# Shaping a minibinder for a bacterial SCP2 domain protein

Target, a bacterial SCP2 domain-containing protein: MTAIDNNQEWSMGIIRKWFYRVRLALLMYGFAWVMRVAGMINREFSARLAETDFVFIMASKEDDTARYFQCANGRLRSGRRPIPRDFGLIWKDNQAGGRAMMDMLMGKPKALYRAVVNGVLLLEGDAKSIAWFMETVNRLNRVFRPKKKKAVHTEK

Starting binder, 87 residues: MNALLKASGLTPEQIAEVEKKFDEVLEEYGKSVFADIFVYAKTWTDDMTEEEEAAADAELDRKDDAFPEALLKILNLTYEKVQELAA

Modelled complex:
Amino acid sequence: MTAIDNNQEWSMGIIRKWFYRVRLALLMYGFAWVMRVAGMINREFSARLAETDFVFIMASKEDDTARYFQCANGRLRSGRRPIPRDFGLIWKDNQAGGRAMMDMLMGKPKALYRAVVNGVLLLEGDAKSIAWFMETVNRLNRVFRPKKKKAVHTEK
Amino acid sequence: MNALLKASGLTPEQIAEVEKKFDEVLEEYGKSVFADIFVYAKTWTDDMTEEEEAAADAELDRKDDAFPEALLKILNLTYEKVQELAA
């Protein structure tokens, strides 16, 4: 291949890294809005937020991509500045983390579990915090999905 | 990305045009991802076949390739213009 092909490969590598950083940042921002909307439209989720006084972060091992999520007084605040946290979700890198976040937001079965066992997601915190986050994701899925009253394939 | 564009000798106007085109591609990507989230959230069930799951994953993989390629094309066209002006 020519020198032009080498330059394209170098440029593609830089472009991909930039794209995946931006995508992960947007997905983390979107997660904050998904939680806010769930609290607005679902009474059980709103009550869960009211009972919660946690700060957690999502961050990437690859660079300084990060976002905090502060649950307090029934409200969620979120931003990119560093603040003290109670626990964290640490993505292996921007590409894999972004894909795992898409899977979670789409409701793909066991998306969070798969991310952990595949080494894409490191959960930094005690078992109580980890259980809280896993249940929160399950509840988000239930807020935005129809009930599965057709889980059986037979006709009605 | 802005710092790399400056190091390449682009003028502020050329950098602004590249950033504008990048923003347009990212906006299109965001609309596409938003549609994927809502479509898959409605149809993603425990009873999807392996073939259906693979097709959904392949479409996401295709998008993961397509949008960075569009961004690279913008850069390549910009560099061609810079080389033409320098000649």

The site is mostly helical. The binder covers a hydrophobic stretch including target Ile15, Trp18 and Phe19, reaches across to target Met102 and Met106, and pairs aspartates with nearby basic residues.

Nothing here was measured: all structures and outcomes are computed predictions. Each step is compared with the parent sequence, the best design so far, and changes carry forward only where stated.

## Step 1

Q: What does L60Y do to the predicted strength of the complex?

A: Nothing notable. Binder Leu60, in helix 3, touches target Arg99 and Met106. Tyrosine meets target Met102 instead, apparently an even trade.

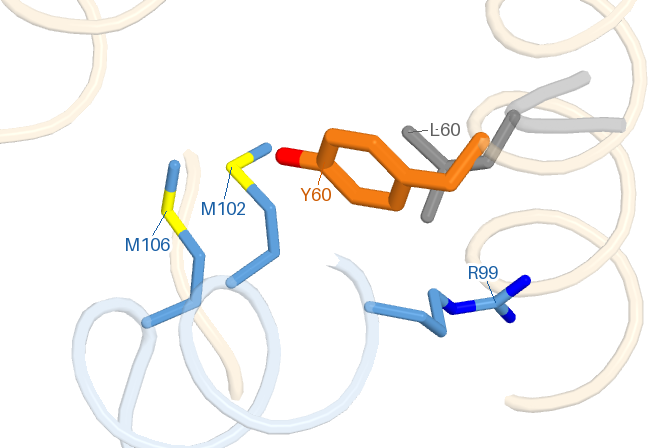
L60Y near target Arg99, Met102 and Met106, with the old side chain gray, the new one orange and target residues blue. The close-ups each come from a single predicted structure, whose polar contacts are dashed; the text goes by what most predictions agree on, which may be fewer bonds.

## Step 2

Q: Is predicted binding impaired by P68A/L71I?

A: Yes, impaired. In helix 3, binder Pro68 rests against target Arg16 and Phe19, whereas alanine only grazes the surface. Binder Ile71 keeps leucine's contacts with target Ile15 and Trp18. Looser packing may be responsible, but neither change is isolated.

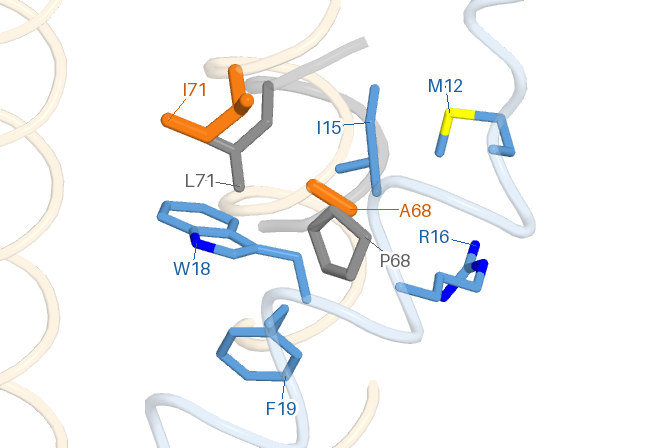
P68A/L71I with target Met12, Ile15, Arg16, Trp18 and Phe19.

## Step 3

Q: Could you check whether Y40D/P68D gives the target a stronger predicted partner?

A: No, an equivalent one. Binder position 40, in helix 2, loses its hold on target Met106, while binder Asp68 retains target Phe19 and forms a salt bridge with target Arg23. The pose shifts too, so gains and losses may cancel.

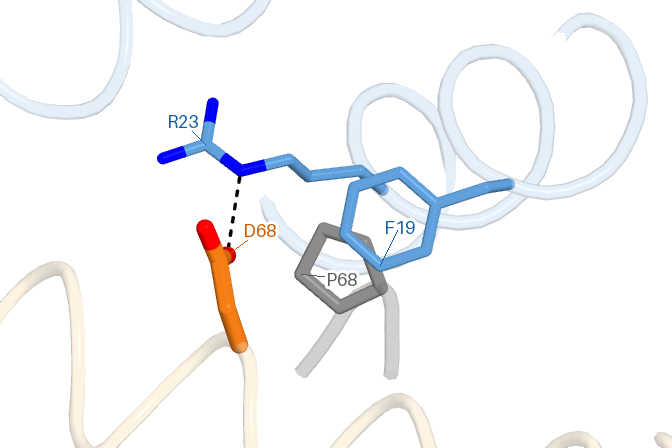
P68D with target Phe19 and Arg23, the old binder laid onto the new pose.

## Step 4

Q: What is D64T expected to do to the complex?

A: Weaken it. Binder Asp64, in helix 3, forms a salt bridge with target Arg23, which neutral threonine cannot do. That is a plausible cause, though the variant has no reliable pose to confirm it.

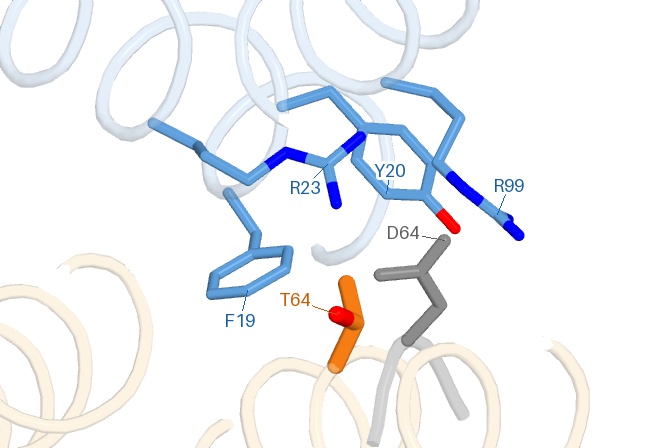
D64T laid onto the parent's pose, with target Phe19, Tyr20, Arg23 and Arg99.

## Step 5

Q: Is modelled binding impaired by F22Y/D47N?

A: Yes, severely. Binder Phe22, in helix 2, lies against target Trp18, while binder loop residue Asp47 has no lasting target contact. Tyrosine's hydroxyl may suit this hydrophobic spot poorly, but with paired changes and an uncertain pose, the cause stays open.

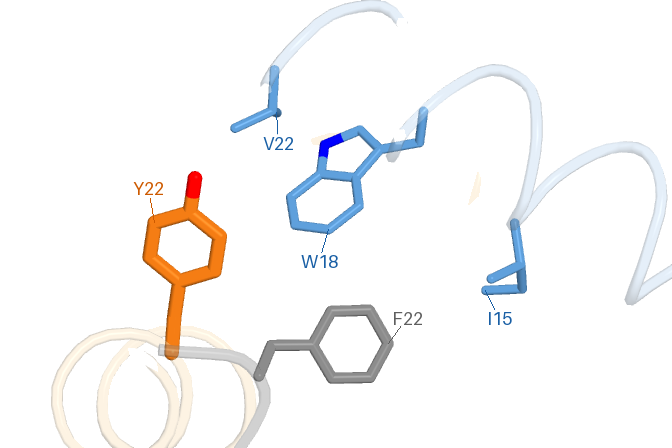
F22Y laid onto the parent's pose, with target Ile15, Trp18 and Val22.

## Step 6

Q: Does L71V give the target a stronger predicted partner?

A: No, a weaker one. Binder Leu71 nestles against target Ile15 and Trp18. Valine is shorter and less comfortable in a helix, so it may fill this space poorly, although its placement is unresolved.

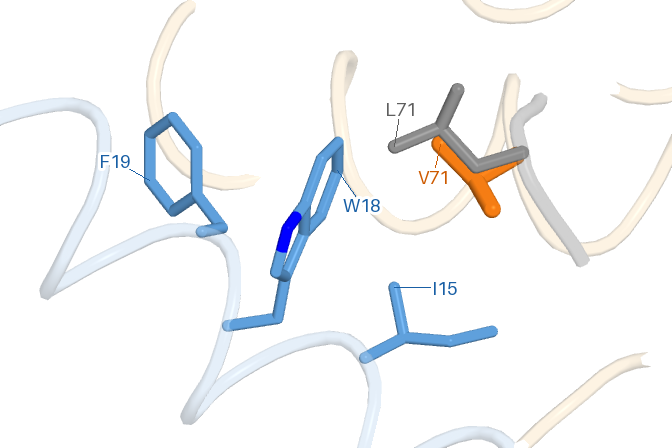
L71V with target Ile15, Trp18 and Phe19.

## Step 7

Q: What does D64P do to the computed strength of the complex?

A: Weakens it greatly. Proline removes the charge that pairs with target Arg23 and may also distort binder helix 3. No dependable pose emerges, so both explanations are inferences.

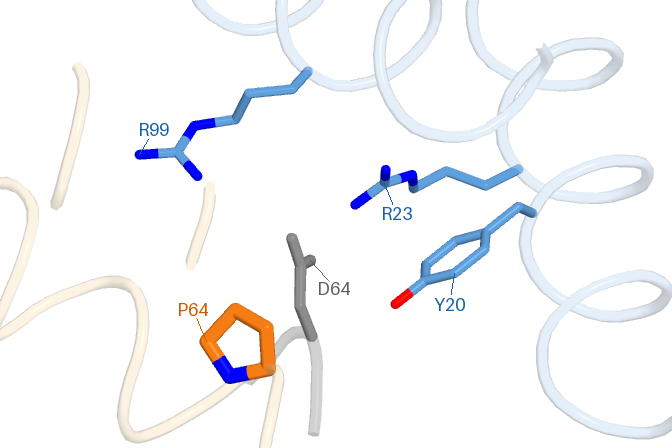
D64P laid onto the parent's pose, with target Tyr20, Arg23 and Arg99.

## Step 8

Q: Is predicted binding impaired by V33M?

A: Not at all; it's greatly enhanced. Binder Val33, in helix 2, reaches only target Met102. Methionine keeps that contact and extends to target Arg23 and Leu27. Its long, flexible, nonpolar side chain seems to fill space that valine leaves open. This variant becomes the parent sequence.

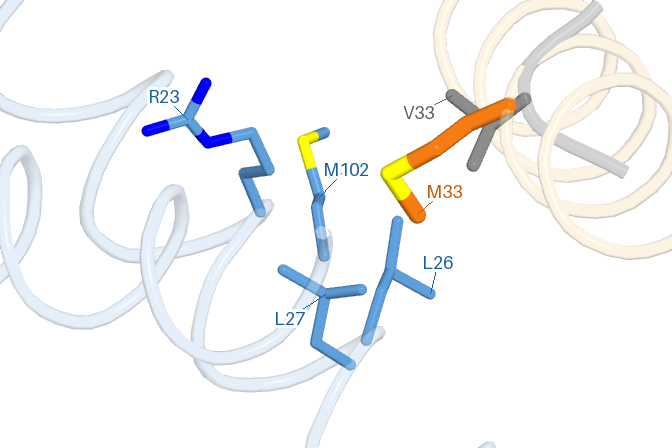
V33M with target Arg23, Leu26, Leu27 and Met102.

## Step 9

Q: Could you check whether L71F makes a stronger partner in the model?

A: No, a far weaker one. Binder Phe71 keeps target Trp18 but exchanges target Ile15 for Phe19, and binder Leu26 loses touch with target Trp18. In this parent sequence, the ring may disturb neighboring packing.

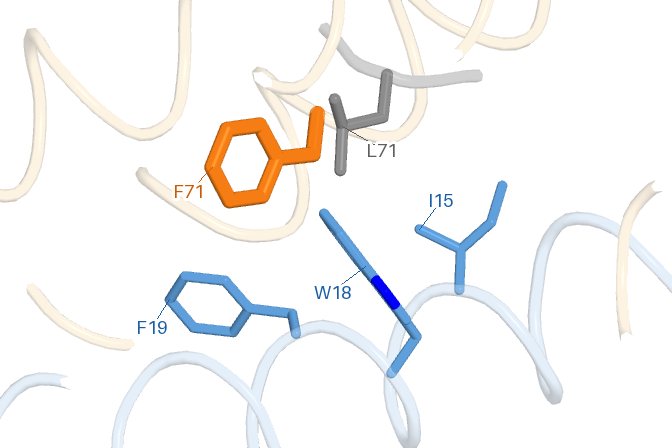
L71F with target Ile15, Trp18 and Phe19.

## Step 10

Q: What does M33R/P68Y do to the predicted strength of the complex?

A: Weakens it sharply. Binder Arg33 keeps target Met102 but loses target Leu27 and Arg23, whose charge may repel it. Binder Tyr68 hydrogen-bonds to the backbone of target Met12 and touches target Ile15 and Arg16, but gives up Phe19. The salt bridge from binder Asp65 to target Arg16 also disappears. Either change could be responsible.

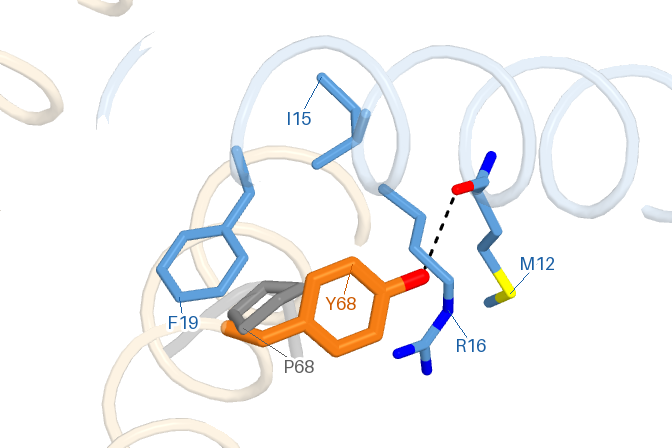
P68Y with target Met12, Ile15, Arg16 and Phe19.

## Step 11

Q: Is computed binding impaired by L4G?

A: Yes, impaired. Binder Leu4, in helix 1, leans on target Trp10 and Ile14, while glycine merely brushes Trp10. Removing the side chain probably costs hydrophobic contact and may loosen the helix.

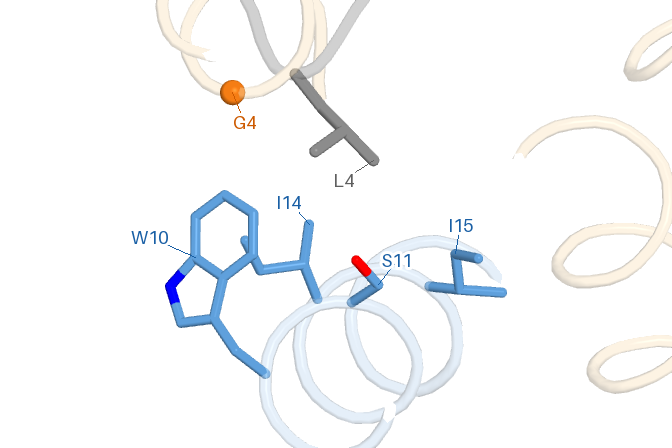
L4G with target Trp10, Ser11, Ile14 and Ile15.

## Step 12

Q: Would D64L be expected to give the target a stronger partner?

A: No, a much weaker one. Leucine gives up the salt bridge to target Arg23 for faint contact with target Phe19 and Met102. Together with the threonine and proline results, this suggests that binder position 64 needs its negative charge.

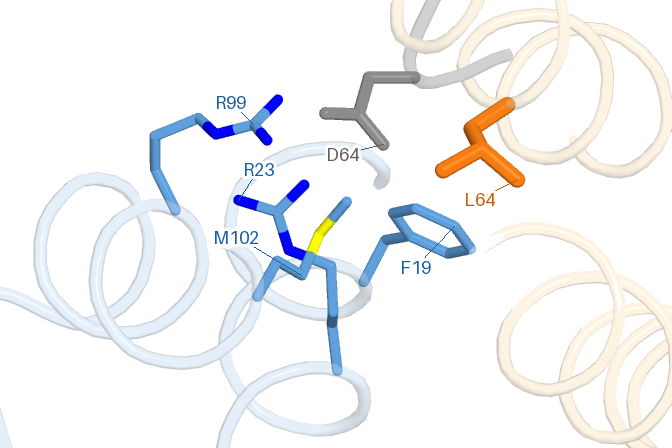
D64L with target Phe19, Arg23, Arg99 and Met102.

## Step 13

Q: What does W44M/P68I do to the modelled strength of the complex?

A: Strengthens it. At binder loop position 44, both tryptophan and methionine only skim the target. Binder Ile68 keeps proline's contacts with target Arg16 and Phe19 and adds target Met12 and Tyr20. Broader hydrophobic packing could explain the gain, but neither change is tested alone. Both enter the parent sequence.

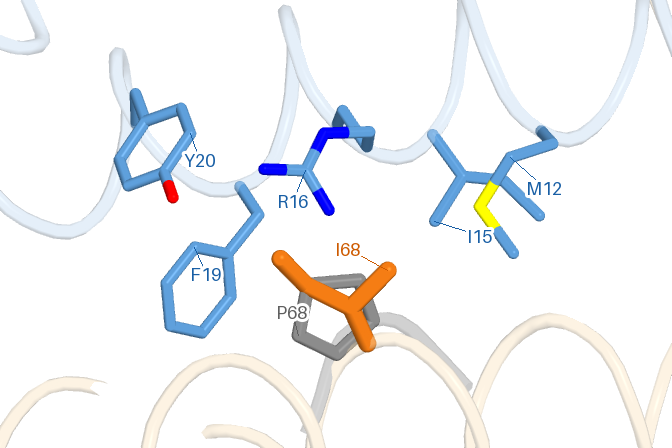
P68I with target Met12, Ile15, Arg16, Phe19 and Tyr20.

## Step 14

Q: Is predicted binding impaired by S8L/L71F?

A: No, it's preserved. In helix 1, binder Ser8 has no stable target contact, and leucine just grazes target Trp10. Binder Phe71 again swaps target Ile15 for Phe19. The contacts don't settle why this costs so much less than in step 9; both Leu8 and the different parent sequence could matter. Neither change is kept.

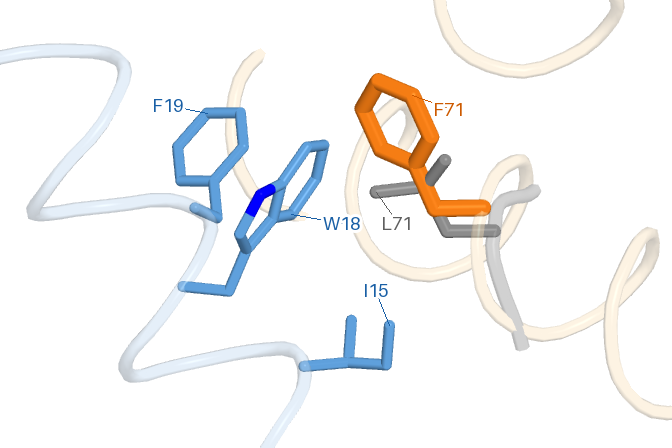
L71F with target Ile15, Trp18 and Phe19.

## Step 15

Q: Could you check whether M33Q gives the target a stronger predicted partner?

A: No, a weaker one. Binder Gln33 retains target Met102 but loses target Arg23 and Leu27. Glutamine is about as long as methionine, so nonpolar character appears to matter alongside reach.

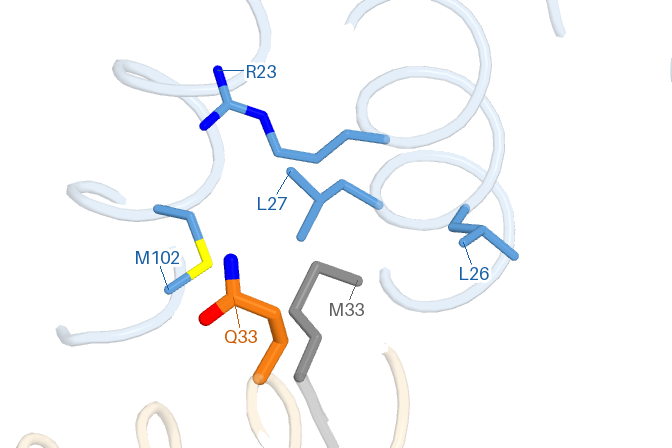
M33Q with target Arg23, Leu26, Leu27 and Met102.

## The resulting design

The best design overall carries V33M/W44M/P68I. It has a confidently modelled interface and is predicted to bind far better than the starting binder.

Final sequence: MNALLKASGLTPEQIAEVEKKFDEVLEEYGKSMFADIFVYAKTMTDDMTEEEEAAADAELDRKDDAFIEALLKILNLTYEKVQELAA

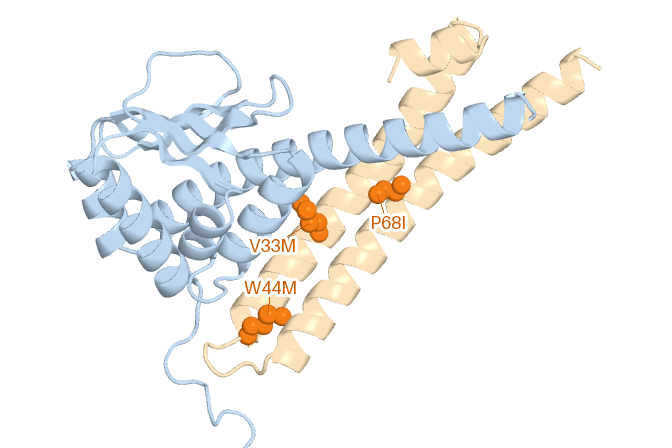
The whole final complex, target pale blue and binder pale orange, with side chains that differ from the start as orange spheres.

## What this target wants

The predictions favor a long, nonpolar side chain at binder position 33, where methionine spans target Arg23, Leu27 and Met102. They also favor aspartate at binder position 64, opposite target Arg23. Binder Asp57, Asp61 and Asp65 form further salt bridges in the model, though these go untested.

Along the target's hydrophobic stretch, the predictions support keeping binder Leu4 against target Ile14 and binder Leu71 against target Ile15 and Trp18. Binder Ile68 over target Phe19 and Tyr20, and binder Phe22 beside target Trp18, also look suitable, but that evidence comes from paired changes.

The models argue against a short or polar residue at binder position 33, an uncharged one at 64, glycine at 4 and valine at 71. Phenylalanine at 71 is risky, with a predicted cost that depends on the surrounding sequence.